# Side-chain swaps in a minibinder against adenylyl-sulfate kinase

An arginine on a loop of the target, adenylyl-sulfate kinase, lay against neighbouring tyrosines of an 84-residue helical minibinder. All structures and binding outcomes described here came from computational prediction, and none was measured.

Target sequence: MPSALLLTGGSGVGKTTTAQAIGGVLTGSGHTTGVLDLDAVAQFGGPKRPAPASGLRFSDHLRIDNLAAVWRTYRAAGADFLVVSGPVFSAELRAAYTAALPDCAVQVVRIVTAPALIEARTRTTRGPDWSLAAALAFAETHQPIEDFAVRNDGDVAETAAAILRLAGWPEG

Starting binder, the first working design: HILSQEDLDALDYQASFAPSDEVKDFARMLASIAYYNFDKLTKKQIEIILDAIEAFKKRPENYSKSFLKAIDALAEELREKLAQ

## Helix 2 and its flanking helices

Variant 1 changed binder Asp25 to Gln and Tyr35 to Leu, both on helix 2. Asp25 had formed a salt bridge with target Arg126 and a hydrogen bond with Ser11, while Tyr35 had rested against target Leu56 and Arg57. The pair ranked lower. Gln25 merely touched Ser11 and Leu35 kept only Arg57, so either loss could have mattered.

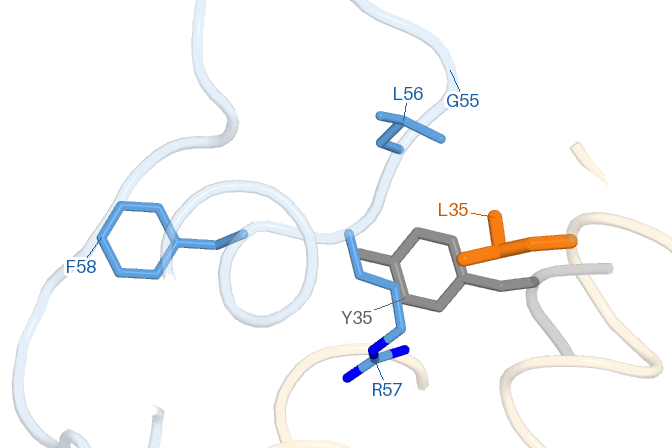
Binder Tyr35 to Leu near target Leu56 and Arg57, with the old side chain gray, the new one orange and target residues blue. These views use one predicted model apiece and draw its polar contacts as dashes; the text goes by what most predictions agree on, which may be fewer bonds.

Variant 2 changed only Asp25 to Gln, opposite target Ser11 and Arg126. The calculation disfavored it. Glutamine still hydrogen-bonded to Ser11, but a neutral amide cannot form a salt bridge, which probably explained the cost.

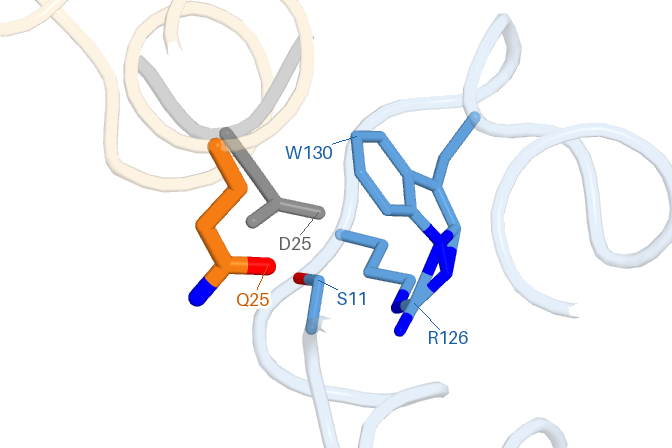
Binder Asp25 to Gln near target Ser11, Arg126 and Trp130.

Variant 3 combined Asp12 to Ser on helix 1 with Ala52 to Tyr on helix 3. Asp12 had grazed target Arg57 and Ser59, and Ala52 had just reached target Ser131 and Ala134. The combination was predicted to be severely damaging. The binder could not be placed reliably, leaving no contacts to interpret. Crowding by the tyrosine ring and loss of the charge were both possible causes.

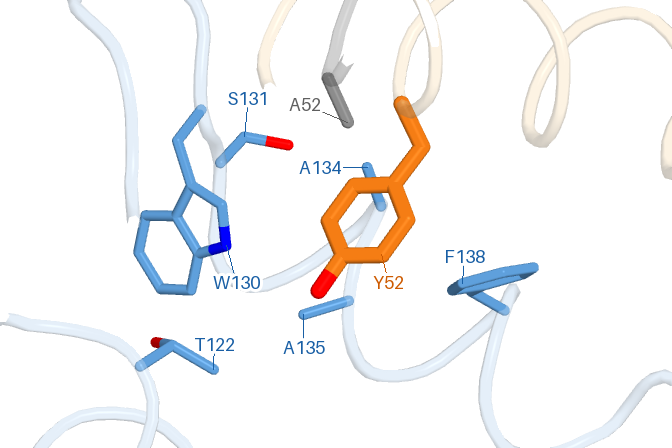
Binder Ala52 to Tyr near target Trp130, Ser131 and Ala134.

Variant 4 swapped Tyr13 to Gln on helix 1, where the ring had made no lasting target contact. The modelled interaction got stronger, and this became the working design. Gln13 lay against target Gly45 and hydrogen-bonded to the Gly46 backbone. Glycines leave the main chain accessible, which probably suited a flexible amide.

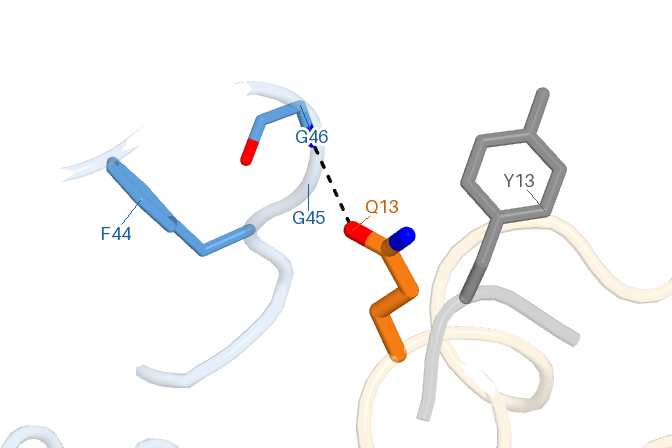
Binder Tyr13 to Gln near target Phe44, Gly45 and Gly46.

## Along the face of helix 2

Variant 5 paired Arg28 to Tyr with Tyr35 to Glu. Arg28 had formed a salt bridge with target Asp39, and Tyr35 had covered target Leu56 and Arg57. The swaps were predicted to be tolerated, without gain, and were not kept. Tyr28 hydrogen-bonded to target Arg57 and touched Pro87 and Phe138, while Glu35 retained Arg57. New contacts may have offset the lost ones.

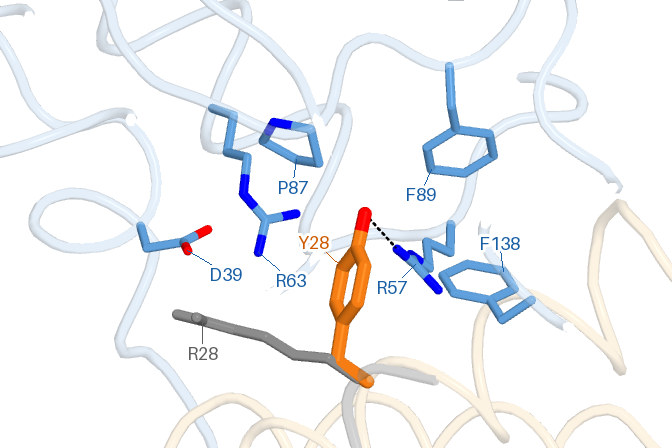
Binder Arg28 to Tyr near target Asp39, Arg57, Pro87 and Phe138.

Variant 6 changed Tyr36 to Gln and Asn37 to Phe. Tyr36 had nestled among target Leu56, Arg57, Asp60 and Phe89, hydrogen-bonding to Asp60 and the Arg57 backbone. Asn37 had touched target Thr141. This variant ranked far lower. Gln36 only hydrogen-bonded to target Ser90, and Phe37 met target Phe138. Losing the tyrosine's contacts was a plausible cause, though neither swap was tried alone.

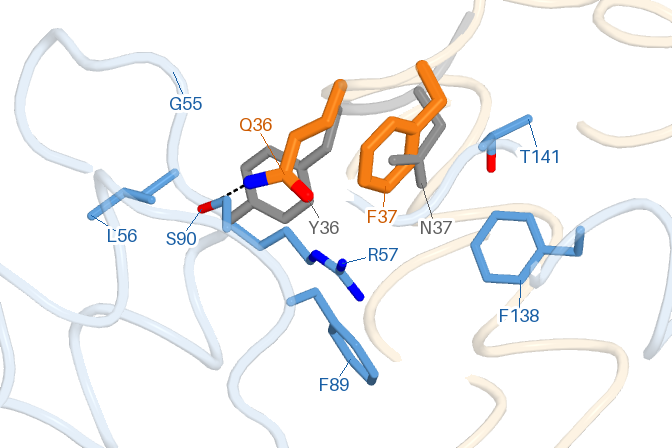
Binder Tyr36 to Gln and Asn37 to Phe near target Arg57, Ser90, Phe138 and Thr141.

Variant 7 swapped Asp25 to Thr, replacing a carboxylate that had paired with target Arg126 and hydrogen-bonded to Ser11 and Trp130. The modelled interaction got weaker. Threonine kept only Ser11, again suggesting that the negative charge mattered.

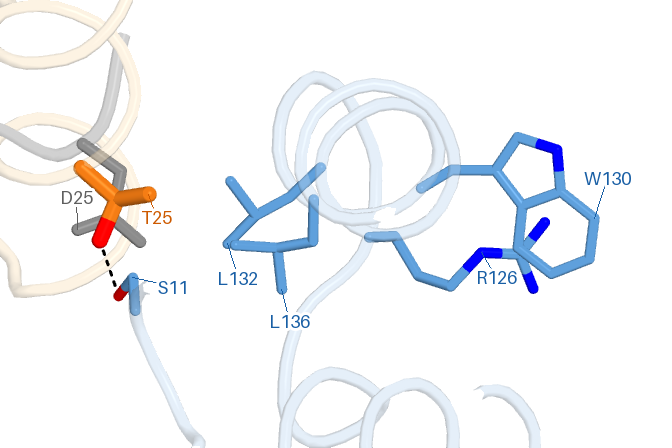
Binder Asp25 to Thr near target Ser11, Arg126 and Trp130.

## The target stretch from Arg126 to Glu140

Variant 8 changed Ala55 to Arg on helix 3, where alanine had scarcely reached target Asp129. The swap was predicted to be advantageous and joined the working design. Arg55 hydrogen-bonded to the backbone of target Pro128, so its length probably let it engage a loop that a methyl group could not.

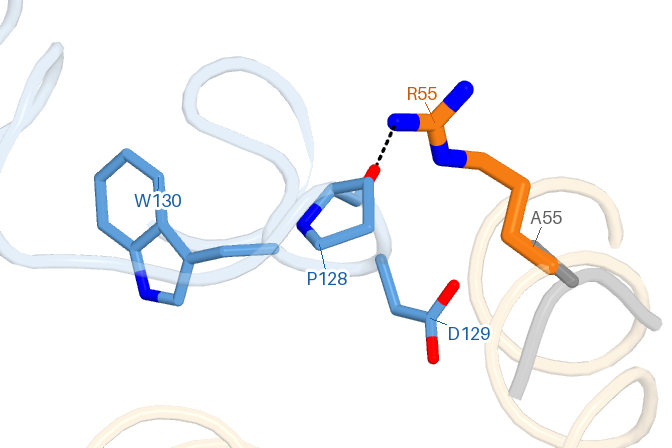
Binder Ala55 to Arg near target Pro128, Asp129 and Trp130.

Variant 9 swapped Gln45 to Lys, also on helix 3. The glutamine had touched target Ala137 and hydrogen-bonded to Glu140. The ranking hardly moved, and Gln45 stayed. Lysine kept Ala137 and formed a salt bridge with Glu140, while binder Asn37 lost a hydrogen bond to target Thr141, perhaps an even trade.

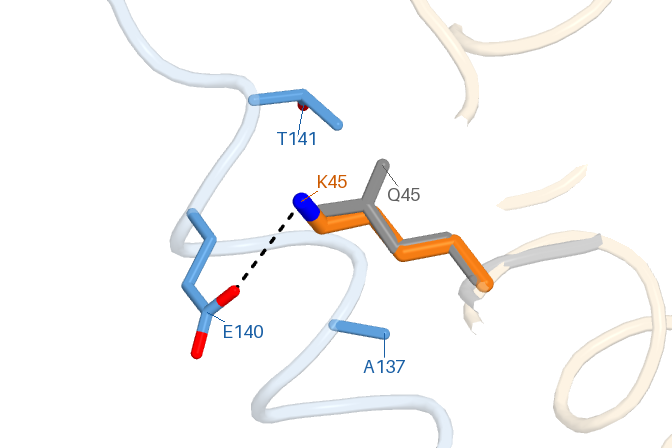
Binder Gln45 to Lys near target Ala137, Glu140 and Thr141.

Variant 10 changed Asp25 to Arg. In the working design, the aspartate had paired with target Arg126 and hydrogen-bonded to Trp130. The calculation strongly disfavored the swap. Arg25 bonded only to target Ser11. Placing a positive charge near Arg126 probably explained why it fared worse than the neutral replacements.

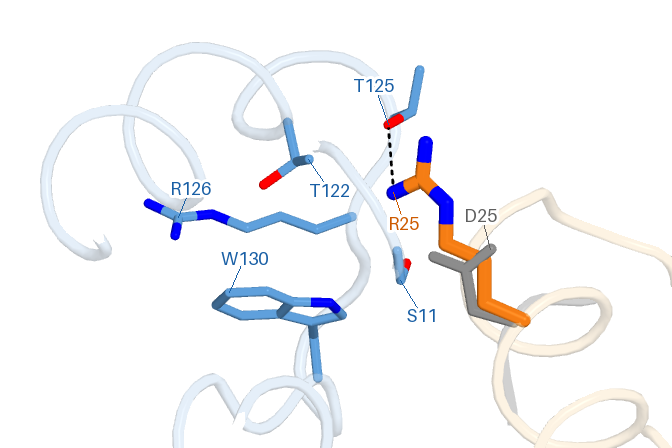
Binder Asp25 to Arg near target Ser11, Arg126 and Trp130.

## Packing across helices 1, 2 and 3

Variant 11 combined Ser16 to Val on helix 1 with Asp21 to Trp on helix 2. Ser16 had touched target Gln43 and hydrogen-bonded to the Phe44 backbone, and Asp21 had leaned on target Arg126. Together they were predicted to be harmful. Val16 touched Gln43 and Phe44 without the hydrogen bond, and Trp21 lay against Arg126. Added hydrophobic surface apparently did not make up for the lost polar groups.

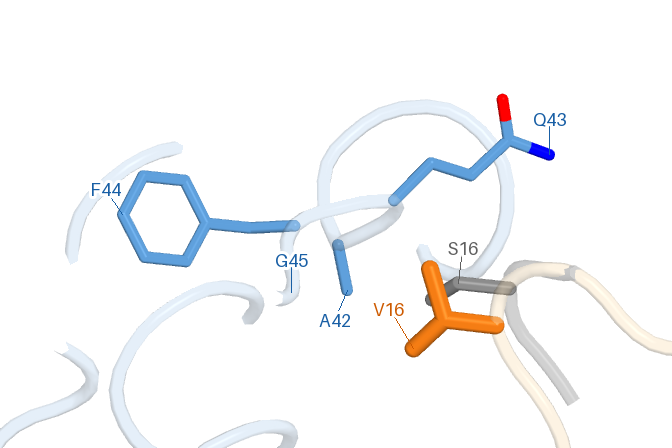
Binder Ser16 to Val near target Gln43 and Phe44.

Variant 12 changed Met29 to Arg on helix 2 and returned Arg55 to Ala. Met29 had rested on target Ala134 and Phe138, and Arg55 had bonded to the target Pro128 backbone. The modelled interaction got much weaker. The binder shifted, with Arg29 against target Leu136 and Ala137 and Ala55 just brushing target Leu132. The reversion gave up an earlier gain, and a charge on a hydrophobic patch probably added to the cost.

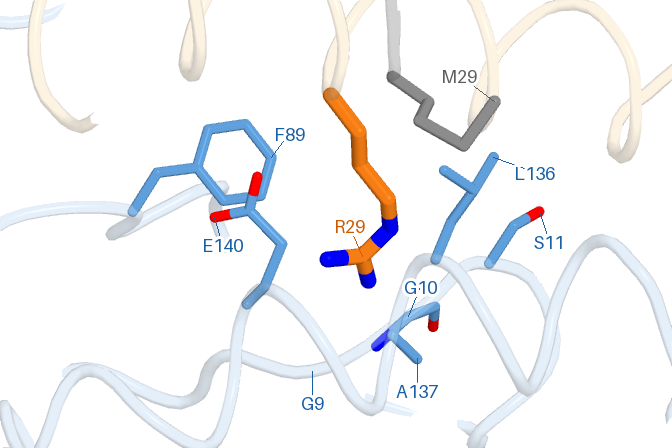
Binder Met29 to Arg near target Leu136, Ala137 and Glu140.

Variant 13 swapped Tyr36 to Trp and, on helix 3, Ile48 to Phe. Tyr36 had contacted target Leu56, Arg57 and Phe89, hydrogen-bonding to Asp60 and the Arg57 backbone. Ile48 had covered target Ala133, Ala134 and Ala137. The pair ranked far lower. Trp36 stayed against Leu56, Arg57 and Asp60 without those hydrogen bonds, and Phe48 lost Ala134. Either larger side chain may have fitted poorly.

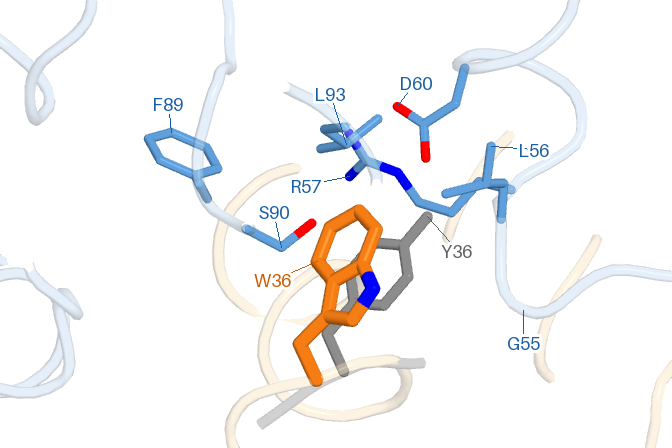
Binder Tyr36 to Trp near target Leu56, Arg57, Asp60 and Phe89.

## Around target Arg57 and Asp129

Variant 14 changed Arg28 to Asp and, on helix 3, Phe56 to Gln. Arg28 had paired with target Asp39, and binder Phe56 had lain against target Asp129 and Trp130. The calculation favored this variant, and both swaps were carried forward. Gln56 hydrogen-bonded to the Asp129 backbone, the Asp28 backbone bonded to target Arg57, and binder Asp12 gained a salt bridge with target Lys48. Yet Asp28 sat near the like-charged Asp39, so the contacts explained the gain only partly, and neither swap could be credited alone.

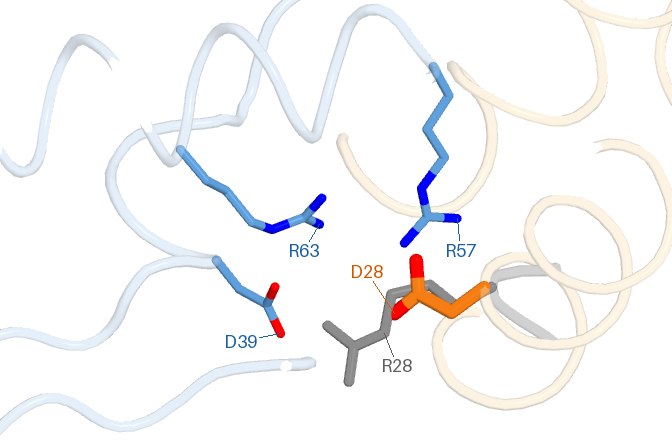
Binder Arg28 to Asp near target Asp39, Arg57 and Arg63.

Variant 15 swapped Tyr35 to Gln, where the ring had contacted target Leu56 and Arg57. It was predicted to be harmless but no improvement, and Tyr35 stayed. Gln35 kept Arg57 and hydrogen-bonded to the target Gly55 backbone, possibly compensating for the ring.

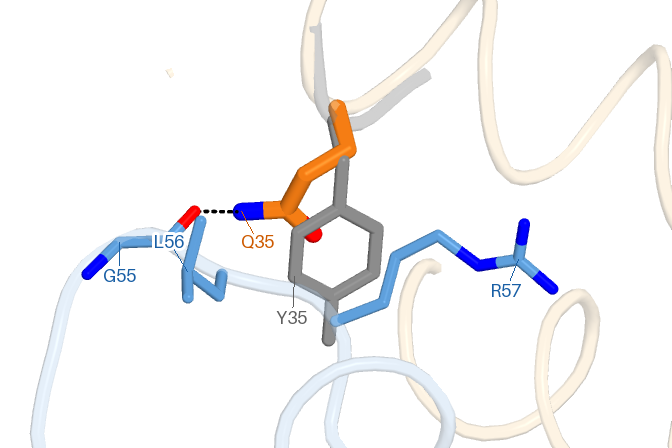
Binder Tyr35 to Gln near target Gly55, Leu56 and Arg57.

Variant 16 combined Asp12 to Gln with Arg55 to Asn. Asp12 had formed salt bridges with target Lys48 and Arg57 and hydrogen bonds with Ser59 and the Phe58 backbone. Arg55 had touched target Asp129 and Ser131 and bonded to the Trp130 backbone. The variant ranked lower. Gln12 kept only Ser59, and Asn55 hardly reached Asp129. Lost charge, shorter reach or both were the likely causes.

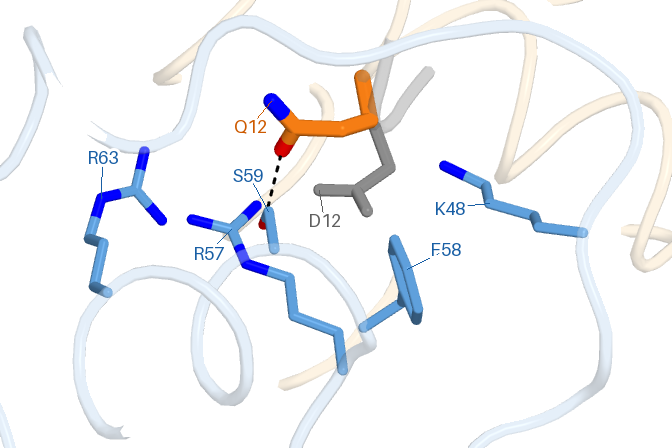
Binder Asp12 to Gln near target Lys48, Arg57, Phe58 and Ser59.

## The whole interface

The best design was variant 14, carrying Tyr13 to Gln, Arg28 to Asp, Ala55 to Arg and Phe56 to Gln. It ranked far higher than the start, and its interface was predicted with confidence.

Final binder: HILSQEDLDALDQQASFAPSDEVKDFADMLASIAYYNFDKLTKKQIEIILDAIERQKKRPENYSKSFLKAIDALAEELREKLAQ

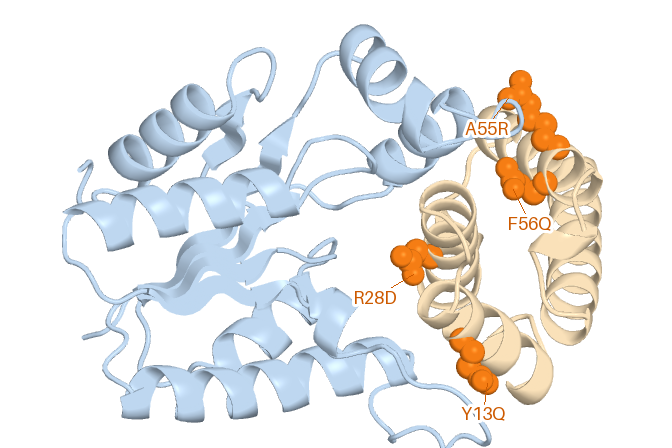
The final complex, with the target pale blue, the binder pale orange and side chains that differ from the start as orange spheres.

On binder helix 2, the predictions most clearly favored a negative charge at position 25, facing target Arg126. Paired swaps also suggested keeping hydrophobic Met29 on target Ala134 and Phe138, Tyr36 bonded to target Arg57 and Asp60, aliphatic Ile48 over the target's alanines, and acidic Asp12 near target Lys48 and Arg57.

On the flanking helices, the predictions favored polar side chains able to reach the backbone of target loops: Gln13, Arg55 and Gln56, the last tested only alongside Asp28. Binder positions 35 and 45 accepted polar alternatives. The calculations argued against a neutral or positive residue at 25 and, less certainly, against a charge at 29, larger rings at 36, 48 or 52, and hydrophobic replacements at 16 and 21.